# A minibinder for an MmcQ/YjbR family protein

A tryptophan in a target loop is the landmark of this site, and both helices of a 63-residue minibinder gather around it. The target is an MmcQ/YjbR family DNA-binding protein from Pseudomonadota. All structures and changes in binding here come from computation, not experiment.

Target sequence: MDEKSLRAWVGGWPGVVEDLKWKEVTVFSVGGRMFCACRLQGPDPGGISFRVEDERFLELTERPGFRPAPFLARAHWVNVLRPDALPVAELRALLRRSYELIRARLSKKLQRELAD

Starting binder: NESRERLEAILKRDEEFFNKNRKGFEALLKYLKENGQKEAYKAVLDLAFFFEFWIDVLKQELQ

Computed backbone of the complex, before any changes:
């Protein structure tokens, strides 16, 4: 799992914008709000962080390979340090849900514009 | 309501602090990387990024 594959998965979703933060962290946003952040390259990777449904947070963070994202646990963000240990379809579905959760918090005007 | 007003006050304070100190964080990261301080570099990078991420999360909650 690398950042090029991640970009291919999420880059076609309506309104997705990619940024590089602090010269190290790749971020994907919709409507100016982050839904995925990753640092998958280099000798000490930081994994991938994304938002999950409120009702799934505890079950997901109890699984091996998942942990609360640093500082963001109360907003129900998780971190997966080794995304290659997850089935590809599951990781993609989790990222899609994060995108949808963040998109749903945007203004109704923005949501309609993204649907066009 | 009071919860929204409290979040707005936190966002204003945290974003002002972050913006005031962004260049300091950048300079510190550059110094740590150039001087081979790998553990400190990673710790400061994580703090800087997740603080910025936290600001974005506050904005998500207020939309």
């Amino acid at each position: 799992m690398d950042e090029k594959s991640l970009r291919a998965w999420v880059g076609g979703w309506p309104g997705v914008v990619e940024d590089l933060k602090w010269k190290e962290v790749t971020v994907f946003s919709v409507g100016g709000r982050m839904f995925c952040a990753c640092r998958l390259q280099g000798p000490d990777p930081g994994g991938i962080s994304f938002r999950v449904e409120d009702e799934r947070f505890l079950e997901l963070t109890e699984r091996p390979g998942f942990r609360p994202a640093p500082f963001l646990a109360r907003a129900h963000w998780v971190n997966v340090l080794r995304p290659d240990a997850l089935p590809v379809a599951e990781l993609r579905a989790l990222l899609r849900r994060s995108y949808e959760l963040i998109r749903a918090r945007l203004s109704k005007k923005l949501q309609r514009e993204l649907a066009d | 309501n009071e919860s929204r007003e409290r979040l707005e006050a936190i966002l204003k304070r945290d974003e002002e602090f972050f913006n005031k100190n962004r260049k300091g964080f950048e300079a510190l990261l550059k110094y740590l990387k150039e001087n081979g301080q790998k553990e400190a570099y990673k710790a400061v990078l994580d703090l800087a990024f997740f603080f910025e991420f936290w600001i974005d999360v506050l904005k998500q909650e207020l939309q």

The binder's first helix meets that tryptophan, target Trp22, through Phe18, Arg22, Phe25, Glu26 and Leu29. Its second helix crosses the target's strands and a loop carrying target Pro70, Phe71 and Leu72. Each step alters the parent sequence, meaning the best design so far, and is compared with it. Residues belong to the binder unless marked as the target's.

## The second helix and its surroundings

Step 1. Is binding impaired by Asp56→Thr?

Prediction: No, it should be preserved. Asp56 forms a salt bridge with target Arg33 and a hydrogen bond to the backbone of target Met34. Threonine makes no lasting contact, so those links appear dispensable. The parent sequence stays.

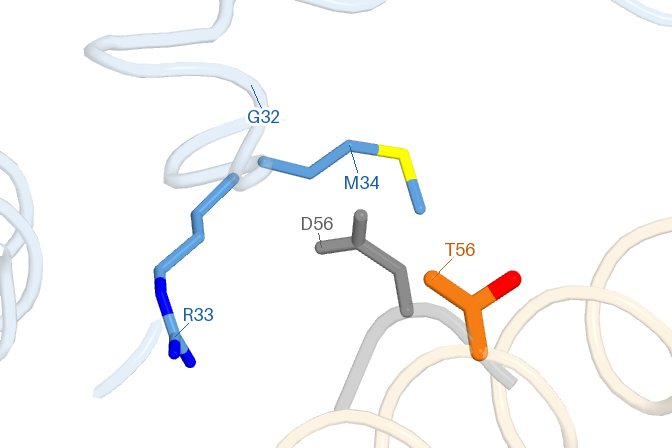
Asp56→Thr beside target Gly32, Arg33 and Met34, with the old side chain gray, the new one orange and target residues blue. Each close-up shows one of several predicted models, with close polar atoms joined by dashes; the discussion ignores those that don't recur across predictions.

Step 2. With Lys42→Asn, Ala48→Asp and Trp54→Val together, would you call the binder stronger or weaker?

Prediction: Much weaker. The original residues touch target Asp44, Trp22 and Leu72, respectively, but the variant cannot be placed reliably on the target. A charge pressed against target Trp22 may be costly, though no single substitution can be blamed.

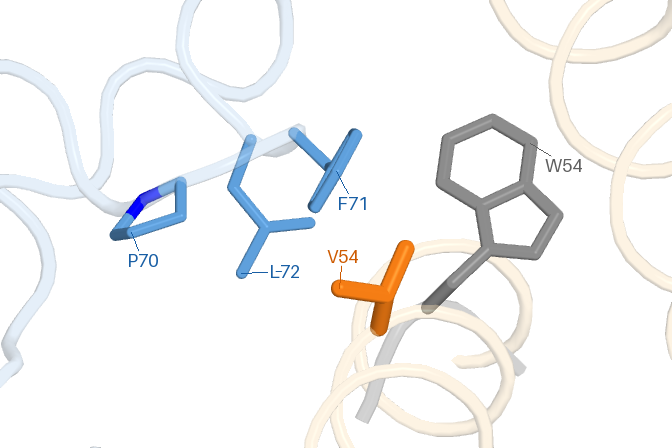
Trp54→Val near target Pro70, Phe71 and Leu72.

## The hydrophobic center

Step 3. What does Phe50→Tyr do to the binder's affinity?

Prediction: Nothing meaningful; modelled affinity holds steady. Tyrosine keeps the ring's packing against target Pro70, Phe71 and Leu72, and adds a hydrogen bond to target Ser49. Elsewhere, Asp56 loses its salt bridge. The substitution is not kept.

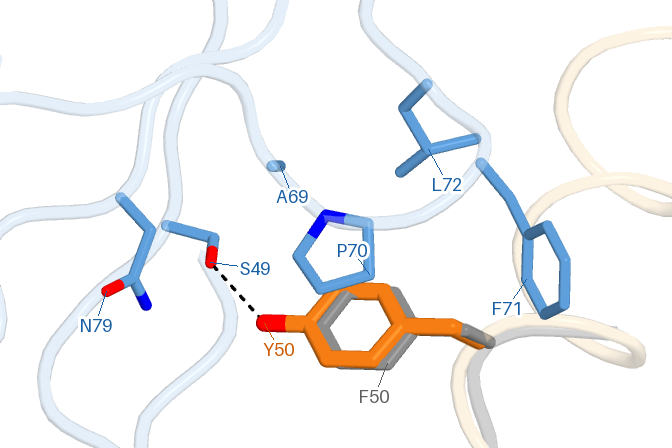
Phe50→Tyr among target Ser49, Pro70, Phe71 and Leu72.

Step 4. Might a variant with Lys33→Arg, Phe50→Leu and Asp56→Leu bind more poorly?

Prediction: Yes, far poorer binding is expected. Position 33, on the first helix, trades a salt bridge with target Glu24 for a like-charge encounter with target Lys23. Leu50 misses target Leu72, and Leu56 touches target Met34 without aspartate's polar links. Their separate costs are unresolved here.

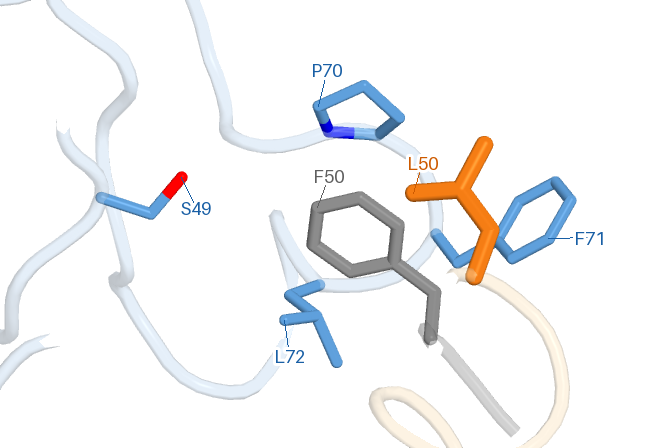
Phe50→Leu beside target Ser49, Pro70, Phe71 and Leu72.

Step 5. Is binding impaired by Phe49→Gln?

Prediction: Yes, severely. Phe49 lies against target Lys21, Trp22, Val25, Val27 and Ala37, whereas glutamine reaches only target Val25. A polar amide is probably a poor replacement for a broad ring on this largely nonpolar surface.

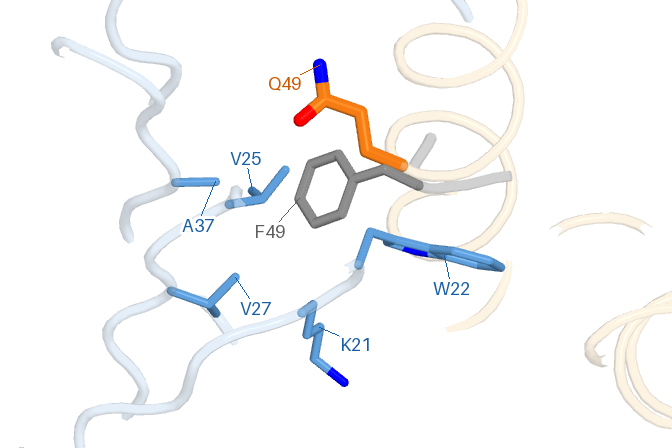
Phe49→Gln among target Lys21, Trp22, Val25, Val27 and Ala37.

Step 6. If Phe50→Ile were made, would the binder be stronger or weaker?

Prediction: Weaker. Isoleucine holds on to target Phe71 but loses target Pro70 and Leu72, and the salt bridges of Lys42 and Asp46 disappear. A side chain that branches next to the backbone may fit this loop less well.

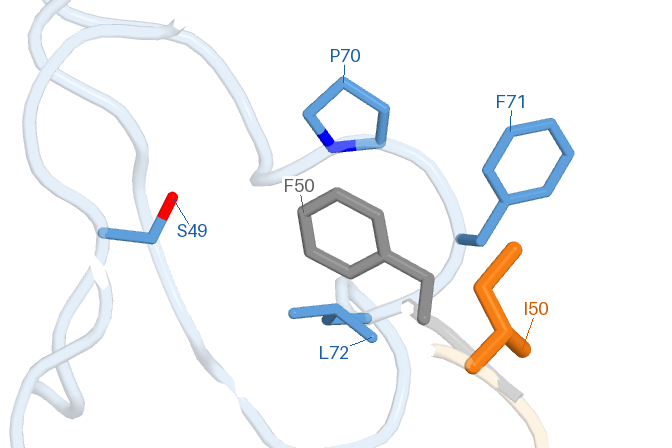
Phe50→Ile beside target Ser49, Pro70, Phe71 and Leu72.

Step 7. What does Phe53→Met do to affinity for the target?

Prediction: It raises it, and Met53 enters the parent sequence. Both side chains nestle against target Met34, Ala37, Leu72 and Trp77, so the contacts alone do not explain the gain. Flexible methionine may settle among these residues more easily than a rigid ring.

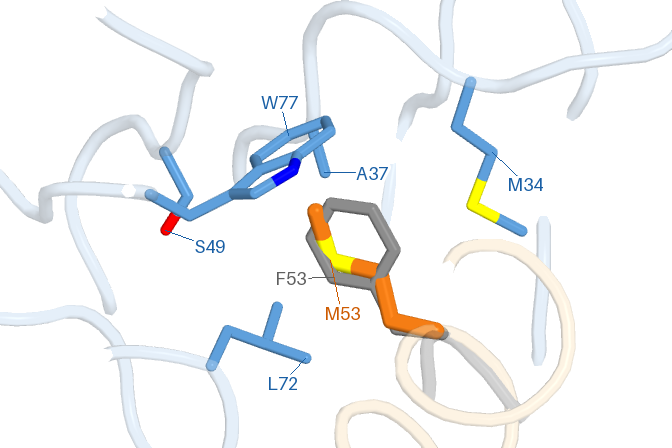
Phe53→Met among target Met34, Ala37, Leu72 and Trp77.

Step 8. Might the Phe50→Ala variant be expected to bind more poorly?

Prediction: Yes, poorer binding is expected. Alanine reaches only target Phe71, and nearby Trp54 loses target Leu72. A methyl group likely covers too little of the loop that the ring spans.

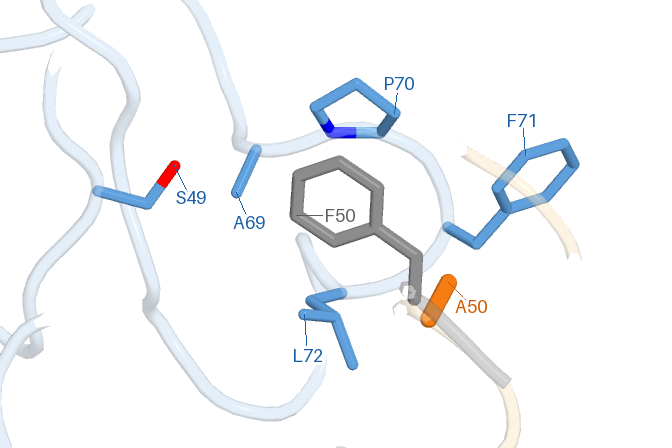
Phe50→Ala near target Pro70, Phe71 and Leu72.

## The center and its charged borders

Step 9. Is binding impaired by Glu52→Asp?

Prediction: Yes, it is impaired in the model. Aspartate retains the hydrogen bond to target Trp22 but loses the salt bridge and packing with target Lys21. The charge is unchanged, so its shorter reach is a plausible cause.

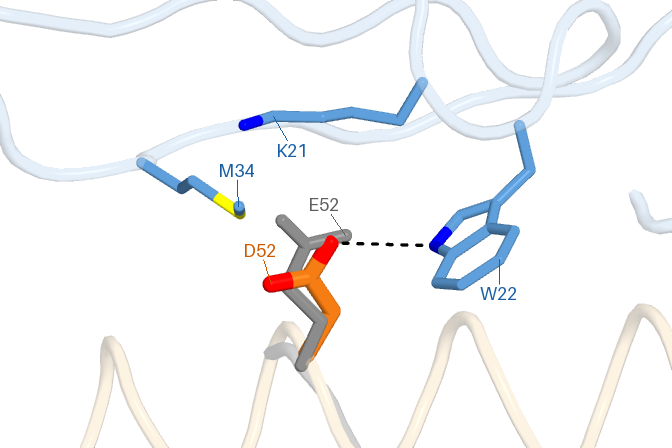
Glu52→Asp beside target Lys21, Trp22 and Met34.

Step 10. Would you call the result of Gln60→Glu a stronger or weaker binder?

Prediction: Much weaker. Near the end of the second helix, Gln60 rests against target Arg33, Ile102 and Arg105. Glutamate loses the isoleucine but gains a salt bridge with target Arg105, while Asp46 loses its bridge to target Arg39. A new charge pair may not repay disruption elsewhere.

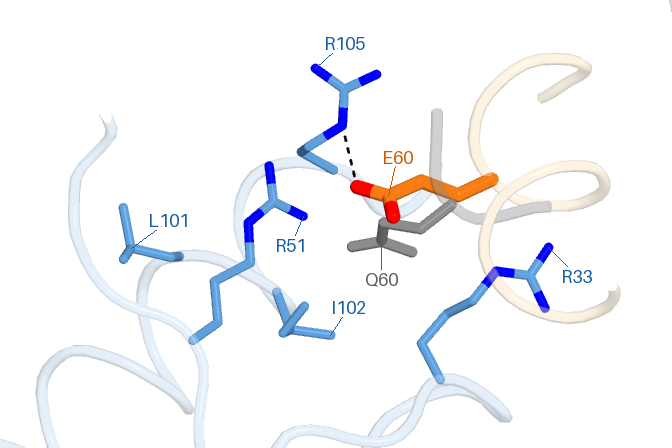
Gln60→Glu near target Arg33, Ile102 and Arg105.

Step 11. What does Phe49→Leu do to affinity?

Prediction: It lowers it. Leucine keeps target Lys21 and Val25 but loses target Trp22, Val27 and Ala37, and the binder shifts position. Together with the glutamine result, this suggests that the site favors the ring's size and shape as well as its nonpolar character.

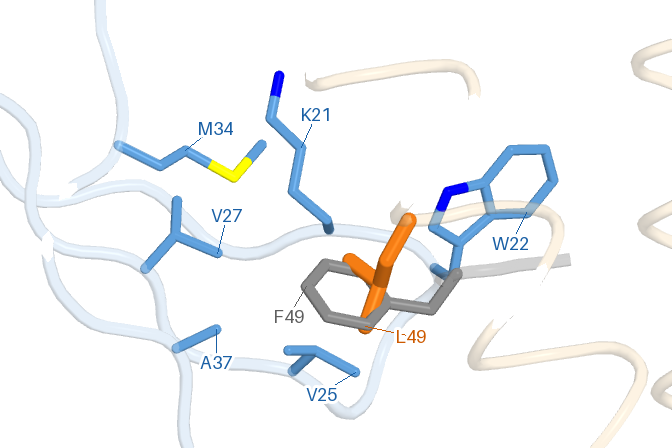
Phe49→Leu among target Lys21, Trp22, Val25, Val27 and Ala37.

Step 12. Might Phe50→Leu, on its own, make for poorer binding?

Prediction: No; binding should be similar, and Phe50 stays. Like isoleucine and alanine, leucine touches only target Phe71, so contacts do not explain why it fares better. Its combination of bulk and good helix compatibility may help. It is also unlikely to be the sole cause of the loss in step 4.

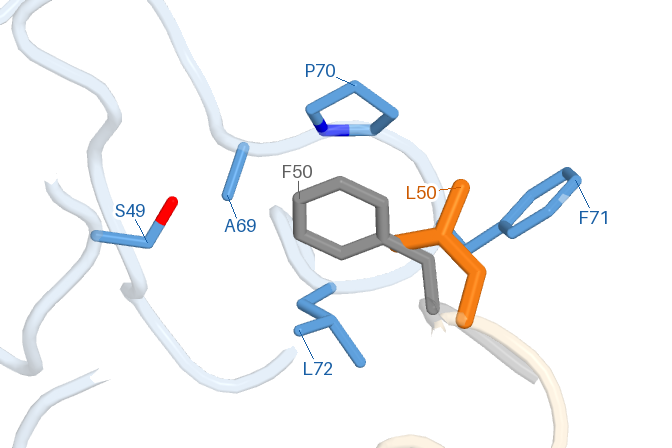
Phe50→Leu near target Ala69, Pro70, Phe71 and Leu72.

## The edges of the interface

Step 13. Is binding impaired by Arg22→Ala?

Prediction: No, it should be preserved. The binder's Arg22 leans on target Trp22, which alanine only grazes. The other residues around that tryptophan probably suffice. The parent sequence is unchanged.

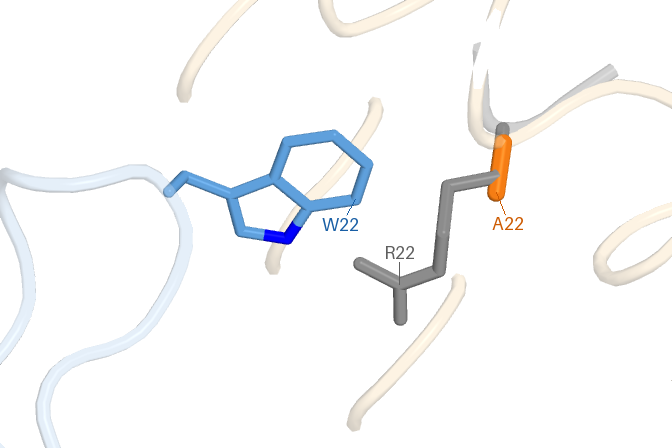
Binder Arg22→Ala beside target Trp22.

Step 14. If Gln63→Tyr were made, would the binder be stronger or weaker?

Prediction: Weaker. The terminal glutamine just brushes target Arg33, Arg105 and Leu106; tyrosine brushes only the first. Such faint contacts explain little, although Asp56 also loses its salt bridge and Gln60 parts from target Arg105.

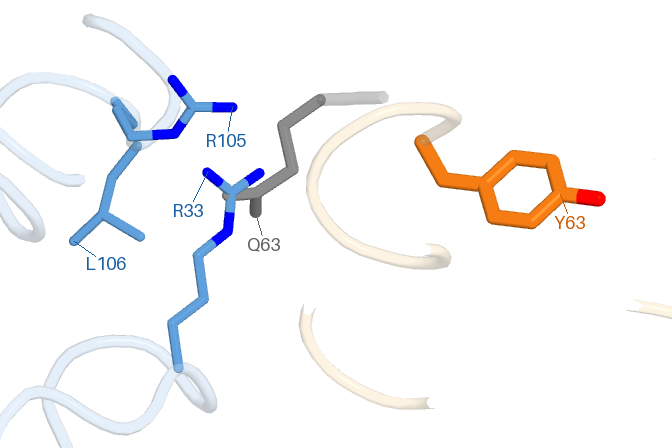
Gln63→Tyr near target Arg33, Arg105 and Leu106.

Step 15. What does Asp56→Gly do to the binder's affinity?

Prediction: It lowers it. Glycine gives up the contacts with target Arg33 and Met34, but so does threonine, at no clear cost. The likelier explanation is that glycine's flexibility loosens this end of the helix.

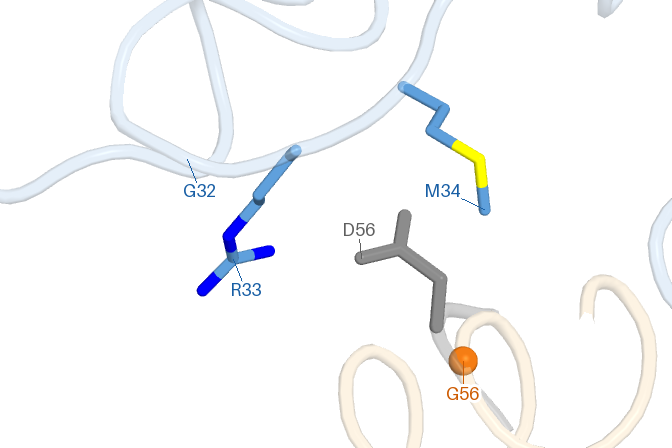
Asp56→Gly beside target Gly32, Arg33 and Met34.

Step 16. Might the Lys42→Ser variant be expected to bind more poorly?

Prediction: No; it should bind better, and Ser42 joins the parent sequence. Early in the second helix, lysine touches target Asp44 but sits near the positive target Arg39. Serine removes that like-charge pairing and hydrogen-bonds to both the side chain and backbone of target Asp44. Either effect may contribute, evidently outweighing the loss of Glu52's salt bridge.

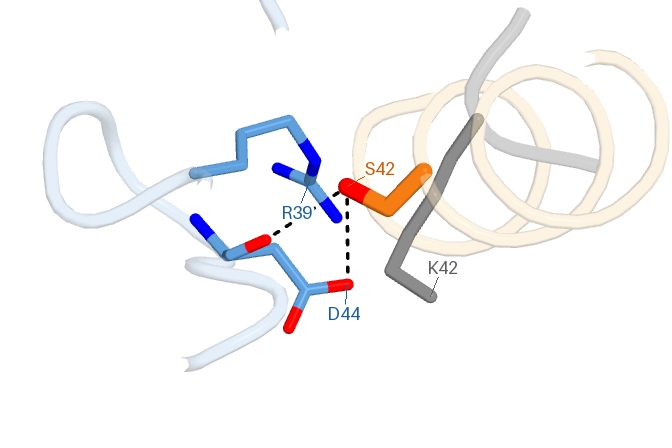
Lys42→Ser beside target Arg39 and Asp44.

Step 17. Is binding impaired by Val57→Leu?

Prediction: No, modelled binding is preserved. Either nonpolar side chain rests on target Leu72, and the extra carbon finds no new partner. Val57 stays.

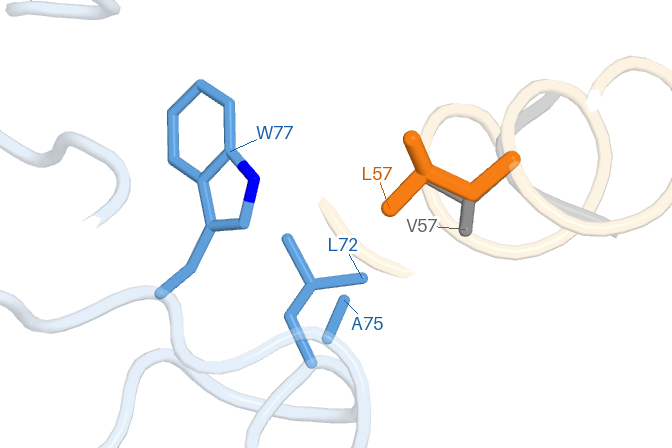
Val57→Leu near target Leu72, Ala75 and Trp77.

Step 18. Would Arg22→Lys give a stronger or weaker binder?

Prediction: Neither; it should be comparable. Lysine offers a similarly long, positive side chain and still lies against target Trp22. A salt bridge appears between Glu61 and target Arg105 without evident benefit, and Arg22 stays.

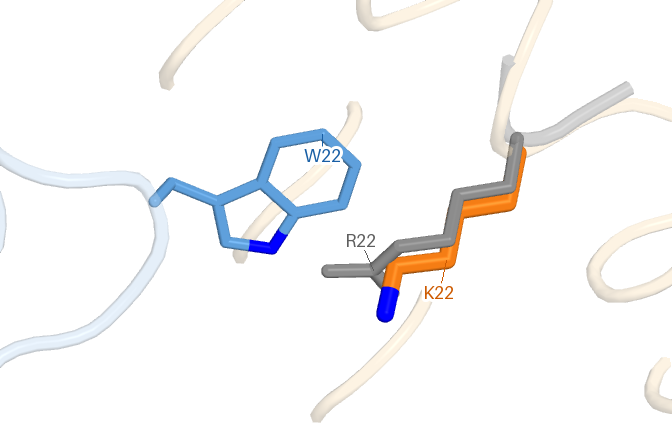
Binder Arg22→Lys beside target Trp22.

Step 19. What do Glu39→Lys, Trp54→Tyr and Gln60→Glu together do to affinity?

Prediction: They raise it, and all three are kept. Position 39 only skims target Asp44 either way, though lysine complements its charge. Tyr54 retains target Phe71 but drops tryptophan's contacts with target Leu72 and Arg74. Position 60 remains against target Arg33. These contacts do not explain the gain, and no one substitution earns the credit. Glu60, so costly in step 10, appears to depend on its sequence context.

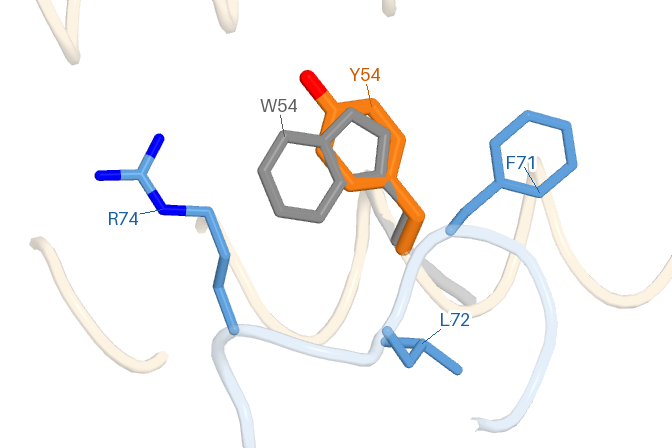
Trp54→Tyr beside target Phe71, Leu72 and Arg74.

## The whole interface

The best design carries Glu39→Lys, Lys42→Ser, Phe53→Met, Trp54→Tyr and Gln60→Glu. It is predicted to bind far better than the starting binder, with a confidently modelled interface.

Final binder: NESRERLEAILKRDEEFFNKNRKGFEALLKYLKENGQKKAYSAVLDLAFFFEMYIDVLKEELQ

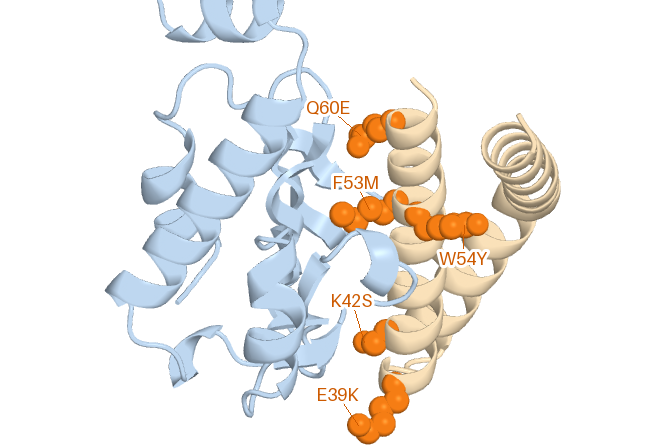
The final complex, with the target pale blue, the binder pale orange and side chains that differ from the start as orange spheres.

The predictions favor a well-fitted hydrophobic center: phenylalanine at 49 against the target's strands, methionine at 53 beside target Met34 and Trp77, and an aromatic residue or leucine at 50 against target Phe71. Target Trp22 stays surrounded by Phe18, Phe25, Leu29, Leu45 and Ala48, while binder position 22 is tolerant.

Around that center, they favor serine at 42 for hydrogen bonds to target Asp44, and glutamate over aspartate at 52. The best design also retains salt bridges from Lys33 to target Glu24 and from Asp46 to target Arg39, though neither is tested alone.

They disfavor smaller or polar residues at 49, alanine or isoleucine at 50, glycine at 56 and tyrosine at 63. Glutamate at 60 fares well only in the design that also carries Lys39, Ser42 and Tyr54.